Scientist: The site on our target, the ribonuclease VapC, mixes exposed hydrophobic side chains with arginines and acidic residues. How does a 90-residue minibinder cover the greasy parts while satisfying the charges?

Target: MTVLIAGTSGLFSLFDADAPEHAACRKAVADASHLVVSPLVLAELDYLLSTRVGPQAAHAALGHVRDRAAVRRYAVPEIEPHLSAALVTMRRYPQIGLTDTMNVVMAAEYHTDAILTLDRRHFRMVRPLTGHTAFRLWPDDCQ

Starting binder: GRKFPFEDDVANMTKEQSKYAFEYAYSLGRGDDKKLSEKERKERISLFVKVFFKNKPEFKKKADEVIKEKDIKKKFELLKKLIEAYKKSQ

Folding the sequences together gives this model.
Amino acid sequence: MTVLIAGTSGLFSLFDADAPEHAACRKAVADASHLVVSPLVLAELDYLLSTRVGPQAAHAALGHVRDRAAVRRYAVPEIEPHLSAALVTMRRYPQIGLTDTMNVVMAAEYHTDAILTLDRRHFRMVRPLTGHTAFRLWPDDCQ
Amino acid sequence: GRKFPFEDDVANMTKEQSKYAFEYAYSLGRGDDKKLSEKERKERISLFVKVFFKNKPEFKKKADEVIKEKDIKKKFELLKKLIEAYKKSQ
């Protein structure tokens, strides 16, 4: 089974039943061994849920993530060990921001090419740091 | 309005997804991550049991025994027994 790296757009769609891509994101996560959610993605998710839905939804989402991390359905890794790799990667791809960069680094750390994202143009321009040839952008690329 | 689909996807974990969960739980019991204190390991083991067995009432007694145990070595032994009983029931 594939480890799936959570992009903010994909994770937000997972938690929004009214999102057009919700069902596809649910299937992608259901097909993954577990979902990797960086603390940077969590911060962006908190912002989006708080502003677009309300703080109660953001609090519920954090509790959901905590419980899934408790049973390794999700993983919430530390970012400190990866800051040097992120800086190198940002110099190579100056057009992507820190959150997307950290997801590129996390993909390498977890030996995966699969990212849950709806921001296809950003990740089509970036190559995996491992031996994979290109990122698989779930749900679109889910097999 | 908008809905937040916080369904109990833990109850629907596949065998392979459960394998990753059990490997993580065993890693906590062994102390593989040296950055975690013994207190943190016990807390995370208790949370694992609480979440994974939340809707599995046939395991409630064994789960509660793991949660209340204060000695990390005994807690890990109880955790292993709980997980093995669950695997045999599947």

Colleague: Every structure and outcome here is computed, with nothing measured at the bench. The binder's N-terminal loop runs past target Phe15 and Arg68, while two helices lie against target Ser33, Ala70 and Val71. Each mutant carries swaps in the binder and is compared with the current lead, initially the starting design.

Scientist: Would Y24E with F52Q leave binding unaffected?

Colleague: No, predicted binding drops. Glu24 forms a salt bridge with target Arg72 but loses the tyrosine's contact with target Ala70, and Gln52 only grazes target Val71, where phenylalanine packed. Binder Phe4 and Phe6 also lose some packing. The new charge pairing seems not to repay the lost hydrophobic contact.

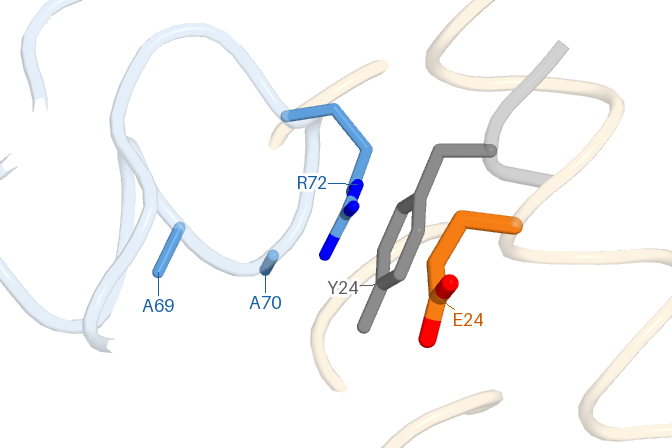
Y24E near target Ala70 and Arg72, with the old side chain gray, the new one orange and target residues blue. The close-ups each come from a single predicted structure, whose polar contacts are dashed; the text counts only contacts that most of the models share.

Scientist: Is the F4Y, E7Y mutant a stronger binder or a weaker one?

Colleague: Neither; it is predicted to bind equivalently, so the lead stands. Tyr4 keeps the phenylalanine's contacts with target Phe15, Leu49, Val53 and Ala57, adding Asp16. Tyr7 gives up a salt bridge to target Arg26 and a backbone hydrogen bond to Arg68, but packs against target Leu14 and Arg26, perhaps an even trade.

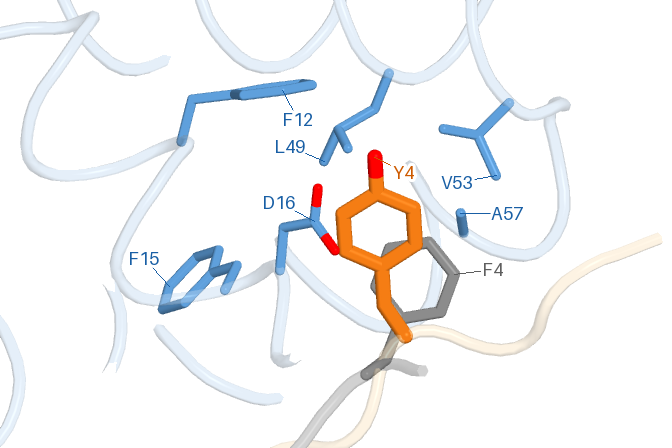
F4Y among target Phe15, Asp16, Leu49, Val53 and Ala57.

Scientist: How would you rate F4R with Q17L for affinity?

Colleague: Strongly negative, most likely, with no reliable pose predicted. Arg4 brings charge to a hydrophobic patch, and Leu17 cannot make the glutamine's hydrogen bonds to the backbone of target Ala30 and Ala32. Either could be responsible.

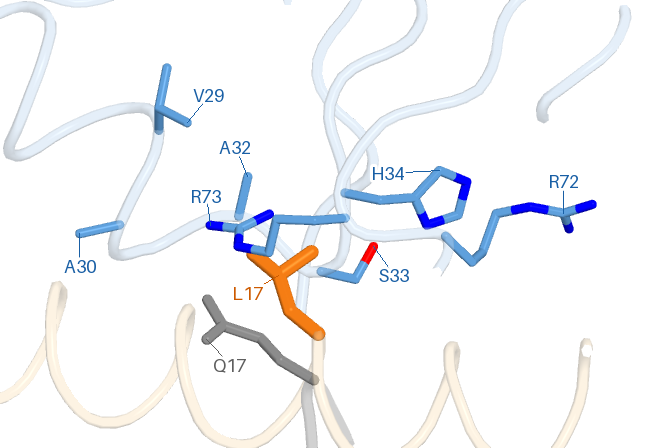
Q17L overlaid on the lead's pose, near target Ala30, Ala32 and Ser33.

Scientist: Does binding stay the same with Y24M and L47D?

Colleague: No, modelled binding falls sharply, and the binder's placement becomes uncertain. Tyr24 and Leu47 both rested on target Ala70, with the leucine also against target Arg66. Aspartate might pair with an arginine, but it makes a poor cover for alanine, and methionine lacks the tyrosine's flat ring.

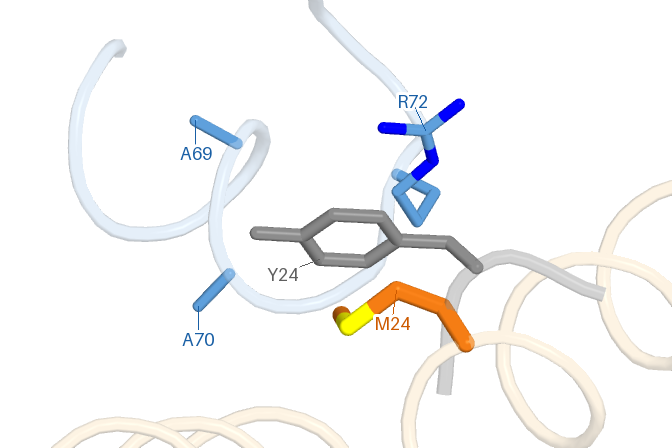
Y24M beside target Ala69, Ala70 and Arg72.

Scientist: Stronger or weaker with K3T and Q17V?

Colleague: Far weaker in the prediction, with no settled pose. Lys3 bonded to target Ala17 through its backbone, which threonine could in principle also do. Val17, like leucine, lacks the amide that reached the target's backbone. That casts suspicion on losing Gln17, though neither mutant isolates it.

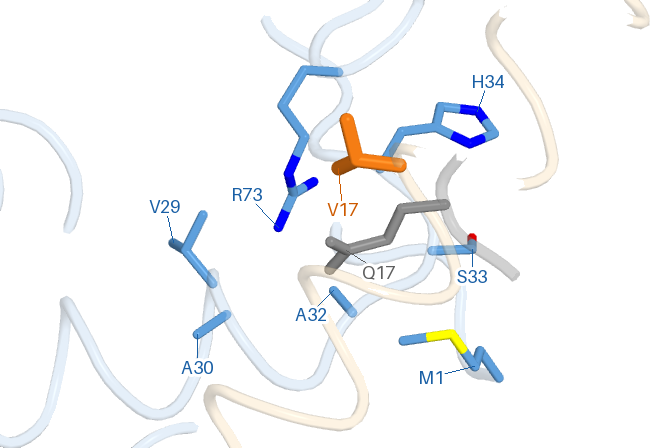
Q17V overlaid on the lead's pose, near target Met1, Ala30 and Ala32.

Scientist: Are P5K and F6N positive, negative or null?

Colleague: Heavily negative, by prediction, leaving no trustworthy complex. Pro5 lay against target Ala17, and Phe6 against target Phe15, Ala60, Ala61 and His64. Small, polar asparagine would cover that patch poorly, while losing proline may loosen the loop.

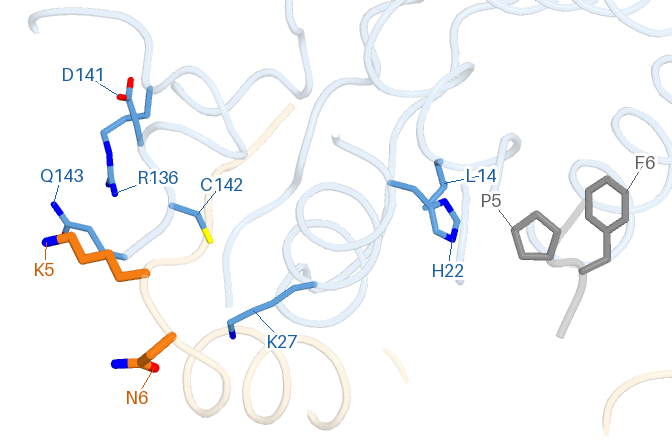
F6N and P5K overlaid on the lead's pose, with target residues including Leu14, His22 and Lys27.

Scientist: Would K3N with V10D leave binding unchanged?

Colleague: Essentially yes, as modelled, and we keep the lead. Asn3 loses the backbone bond to target Ala17, and Asp10 only brushes target Arg68. Val10 hardly reached target Arg68 and Val71 anyway, so there may have been little to lose.

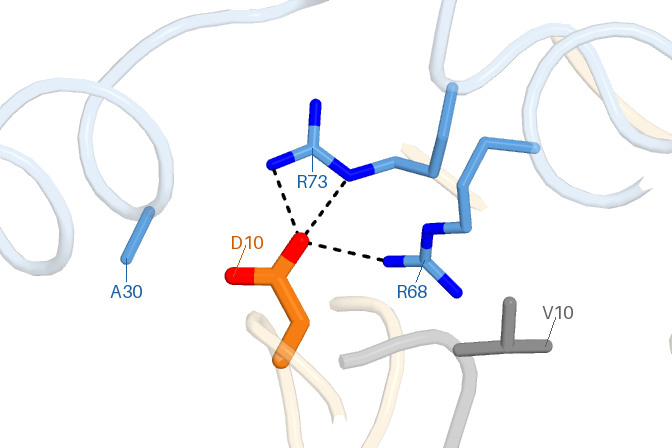
V10D near target Arg68 and Arg73, with the old binder overlaid on the new pose.

Scientist: Which way does E7N with L47Q move binding?

Colleague: It is expected to be much weaker, with no dependable pose. Asn7 cannot form the salt bridge to target Arg26, and Gln47 puts a polar group where leucine met target Arg66 and Ala70. The E7Y mutant tolerated losing that bridge, so I suspect position 47, though asparagine also lacks tyrosine's packing.

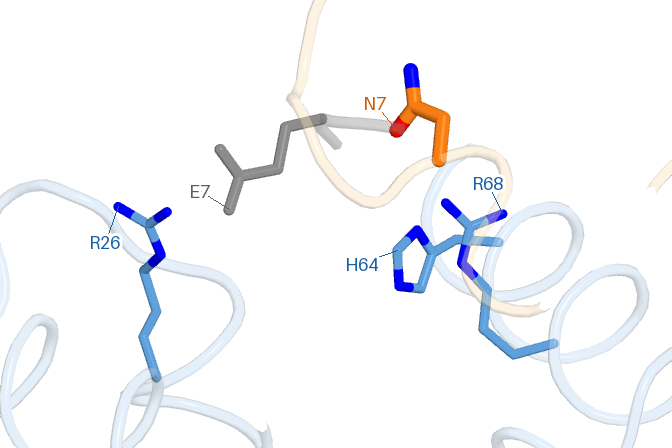
E7N overlaid on the lead's pose, near target Arg26, His64 and Arg68.

Scientist: What is your rating for G1K with Y24I?

Colleague: Very negative, most likely; the prediction finds no clear placement. Gly1 scarcely touched target Asp18, whereas Tyr24 lay across target Ala70 and Arg72. Short, branched isoleucine may not span that surface, but the added lysine could matter too.

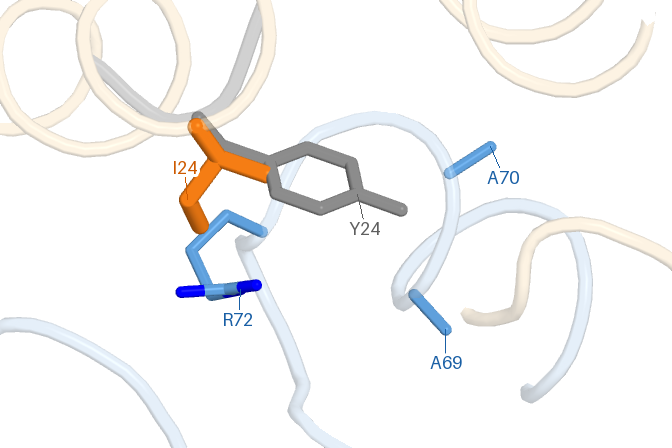
Y24I overlaid on the lead's pose, beside target Ala70 and Arg72.

Scientist: Is binding indifferent to P5K with V10I?

Colleague: No, predicted binding rises, and this becomes the current lead. Ile10, one carbon larger, packs on target Arg68 and Val71, which valine only skimmed. Lys5 makes a backbone hydrogen bond to target Phe15, plausibly because it has the NH that proline lacks, although its charge sits near target Arg26. Either swap may help, and Asn6 now looks the likelier problem in the earlier P5K mutant.

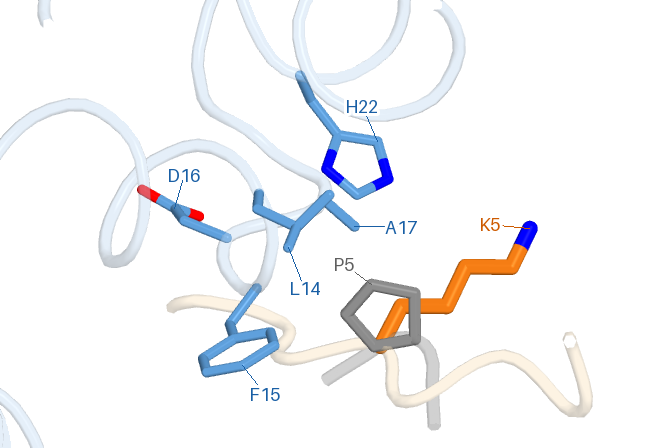
P5K beside target Phe15, Ala17 and His22.

Scientist: Do M13I and Y20T make a stronger binder or a weaker one?

Colleague: Neither, in the prediction, so they aren't kept. Ile13 packs on target Arg73 as methionine did, and Thr20 touches target Arg72 where tyrosine touched Ser33. Both positions seem to allow some variation.

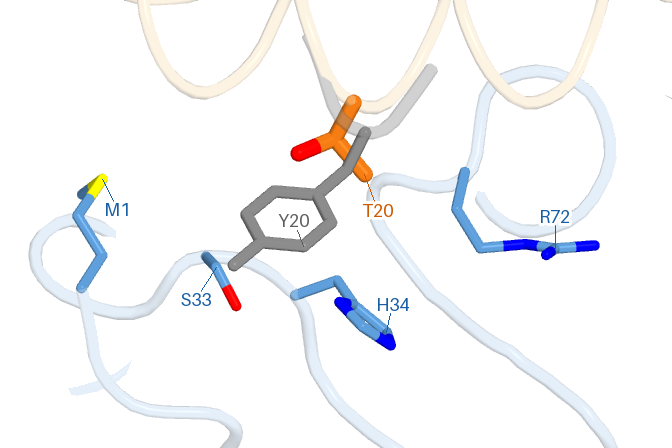
Y20T near target Ser33, His34 and Arg72.

Scientist: How do R2I and F6M rate for affinity?

Colleague: Null, most likely, and the lead stays. Ile2 trades a salt bridge with target Asp16 for packing on target Phe12, Asp16 and Val53, while binder Phe4 shifts toward target Ala57 and Ala60. Met6 keeps the phenylalanine's partners, suggesting that hydrophobic bulk there matters more than aromaticity.

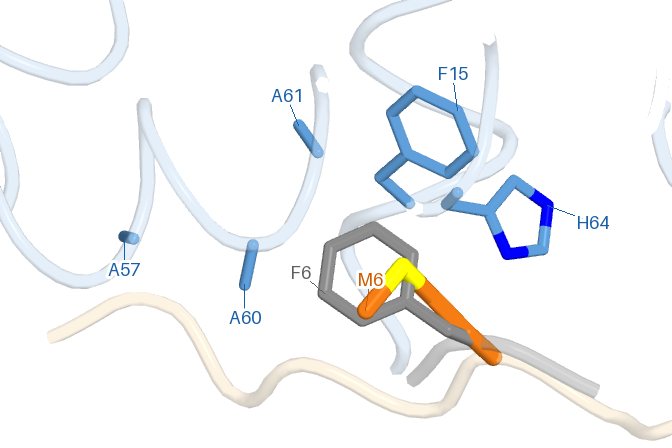
F6M against target Phe15, Ala60, Ala61 and His64.

Scientist: Would F4M with D64E leave binding as it is?

Colleague: No, computed binding improves, making this the current lead. Met4 retains target Asp16 and Val53 but gives up the ring's contacts with target Phe12, Phe15 and Leu49. Binder position 64 has no stable target contact with either acid. Binder Ile10 gains target Asp67 and binder Leu47 regains target Arg66, but the contacts don't clearly explain the improvement.

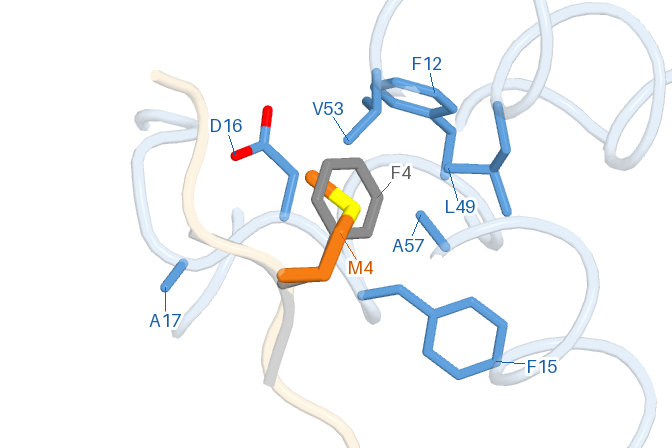
F4M near target Phe12, Phe15, Asp16, Leu49 and Val53.

Scientist: Is the K3H, K5L mutant stronger or weaker?

Colleague: Its modelled binding is equivalent, so the lead holds. His3 and Leu5 preserve the backbone bonds to target Ala17 and Phe15, and add contacts with target Asp18 and His22, respectively. This stretch appears to hold on largely through its main chain.

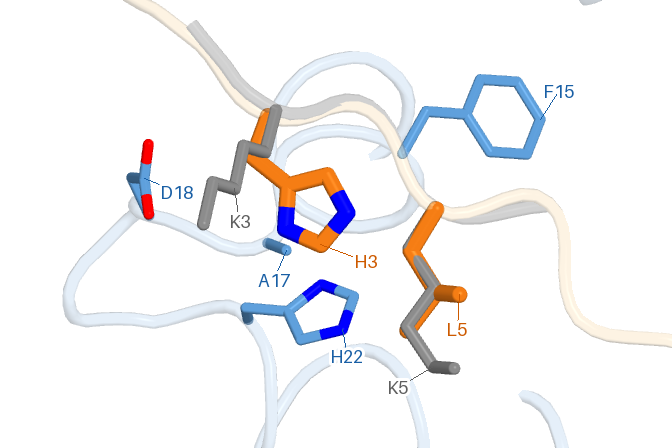
K3H and K5L alongside target Phe15, Ala17, Asp18 and His22.

Scientist: Positive, negative or null for I10D with M13Y?

Colleague: Markedly negative, by prediction. Asp10 barely reaches target Arg68, abandoning the isoleucine's packing on target Asp67, Arg68 and Val71, and binder Glu7 loses its backbone bond to that arginine. Tyr13 keeps target Arg73 and adds Val71 and a hydrogen bond to Arg68. Aspartate was tolerated in place of valine, perhaps because valine had less packing to lose.

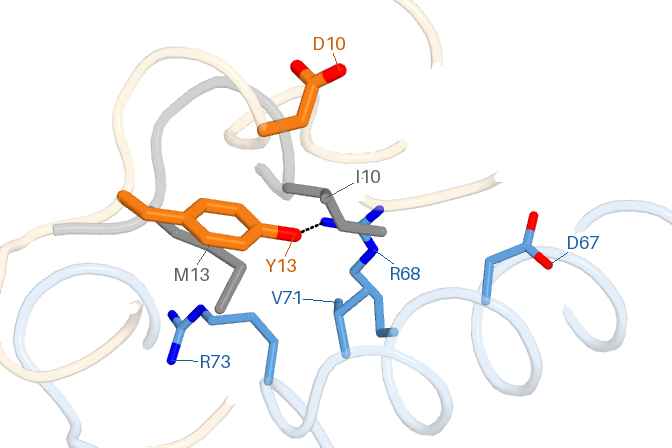
I10D and M13Y near target Asp67, Arg68, Val71 and Arg73.

Scientist: Would M4L and D9W leave binding untouched?

Colleague: No, expected binding drops steeply, and no convincing pose emerges. Replacing Met4, which lay against target Asp16 and Val53, with leucine looks mild. Trp9 removes the carboxylate that bridged target Arg68 and Arg73, which seems the likelier cause.

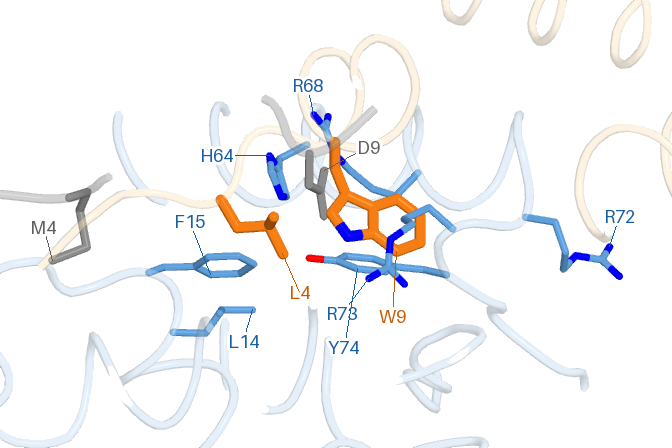
D9W and M4L overlaid on the lead's pose, with target Phe15, Arg68 and Arg73.

Scientist: Stronger or weaker with I10L and E16S?

Colleague: Much weaker, as predicted, with the binder's position unresolved. Leucine branches differently and may not fit isoleucine's place against target Asp67, Arg68 and Val71. Serine shortens a side chain that touched target Met1. Those contacts don't readily explain so large a loss.

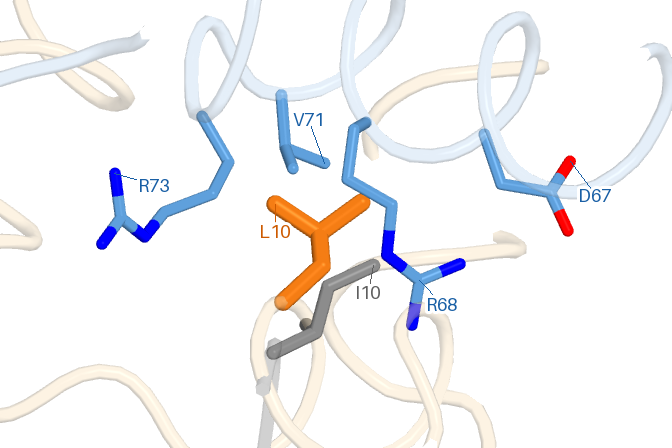
I10L overlaid on the lead's pose, near target Asp67, Arg68 and Val71.

Scientist: How would you rate D9Y with F52L?

Colleague: Strongly negative, most likely, without a credible pose. Tyr9 cannot keep the aspartate's salt bridges to target Arg68 and Arg73, and Leu52 offers target Val71 less surface than phenylalanine. This echoes the D9W mutant, though neither isolates position 9.

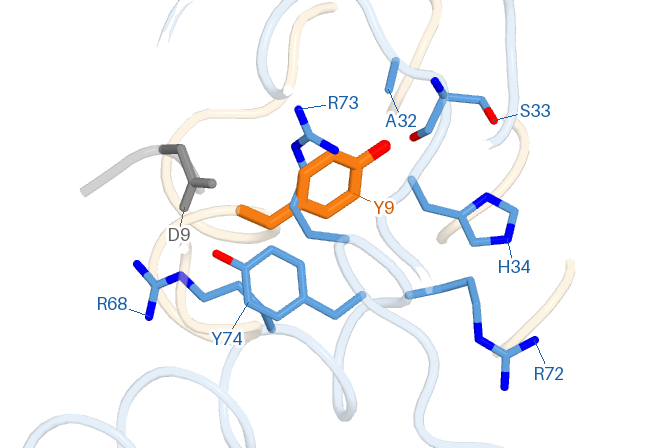
D9Y overlaid on the lead's pose, near target Arg68, Arg72 and Arg73.

Scientist: Which design comes out best overall?

Colleague: The one carrying F4M, P5K, V10I and D64E. It is predicted to bind far better than the starting design, with a confidently modelled interface.

Final binder: GRKMKFEDDIANMTKEQSKYAFEYAYSLGRGDDKKLSEKERKERISLFVKVFFKNKPEFKKKAEEVIKEKDIKKKFELLKKLIEAYKKSQ

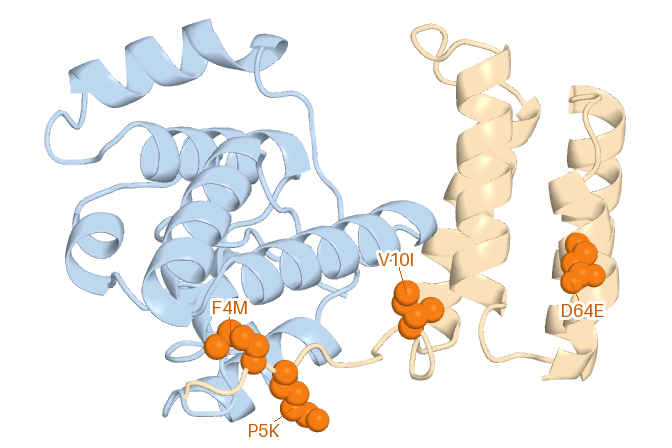
The final complex, with the target pale blue, the binder pale orange and side chains that differ from the start as orange spheres.

Scientist: So what does this target want from a binder?

Colleague: Swaps came in pairs, so individual preferences are inferences. In the binder's loop, the predictions favor methionine at 4, a backbone NH at 5 for target Phe15, a large hydrophobic side chain at 6, and isoleucine at 10 against target Val71. Binder Glu7, Asp8 and Asp9 meet target Arg26, Arg68 and Arg73, with Asp9 apparently harder to replace than Glu7.

In the binder's helices, they favor Gln17 for hydrogen bonds to the target's backbone, and Tyr24, Leu47 and Phe52 to cover target Arg66 and the stretch from Ala70 to Arg72. Binder positions 2, 3, 13 and 20 look more permissive. The predictions argue against polar or charged side chains at 6, 47 and 52, arginine at 4, aromatics at 9, aliphatic residues at 17 and giving up the ring at 24.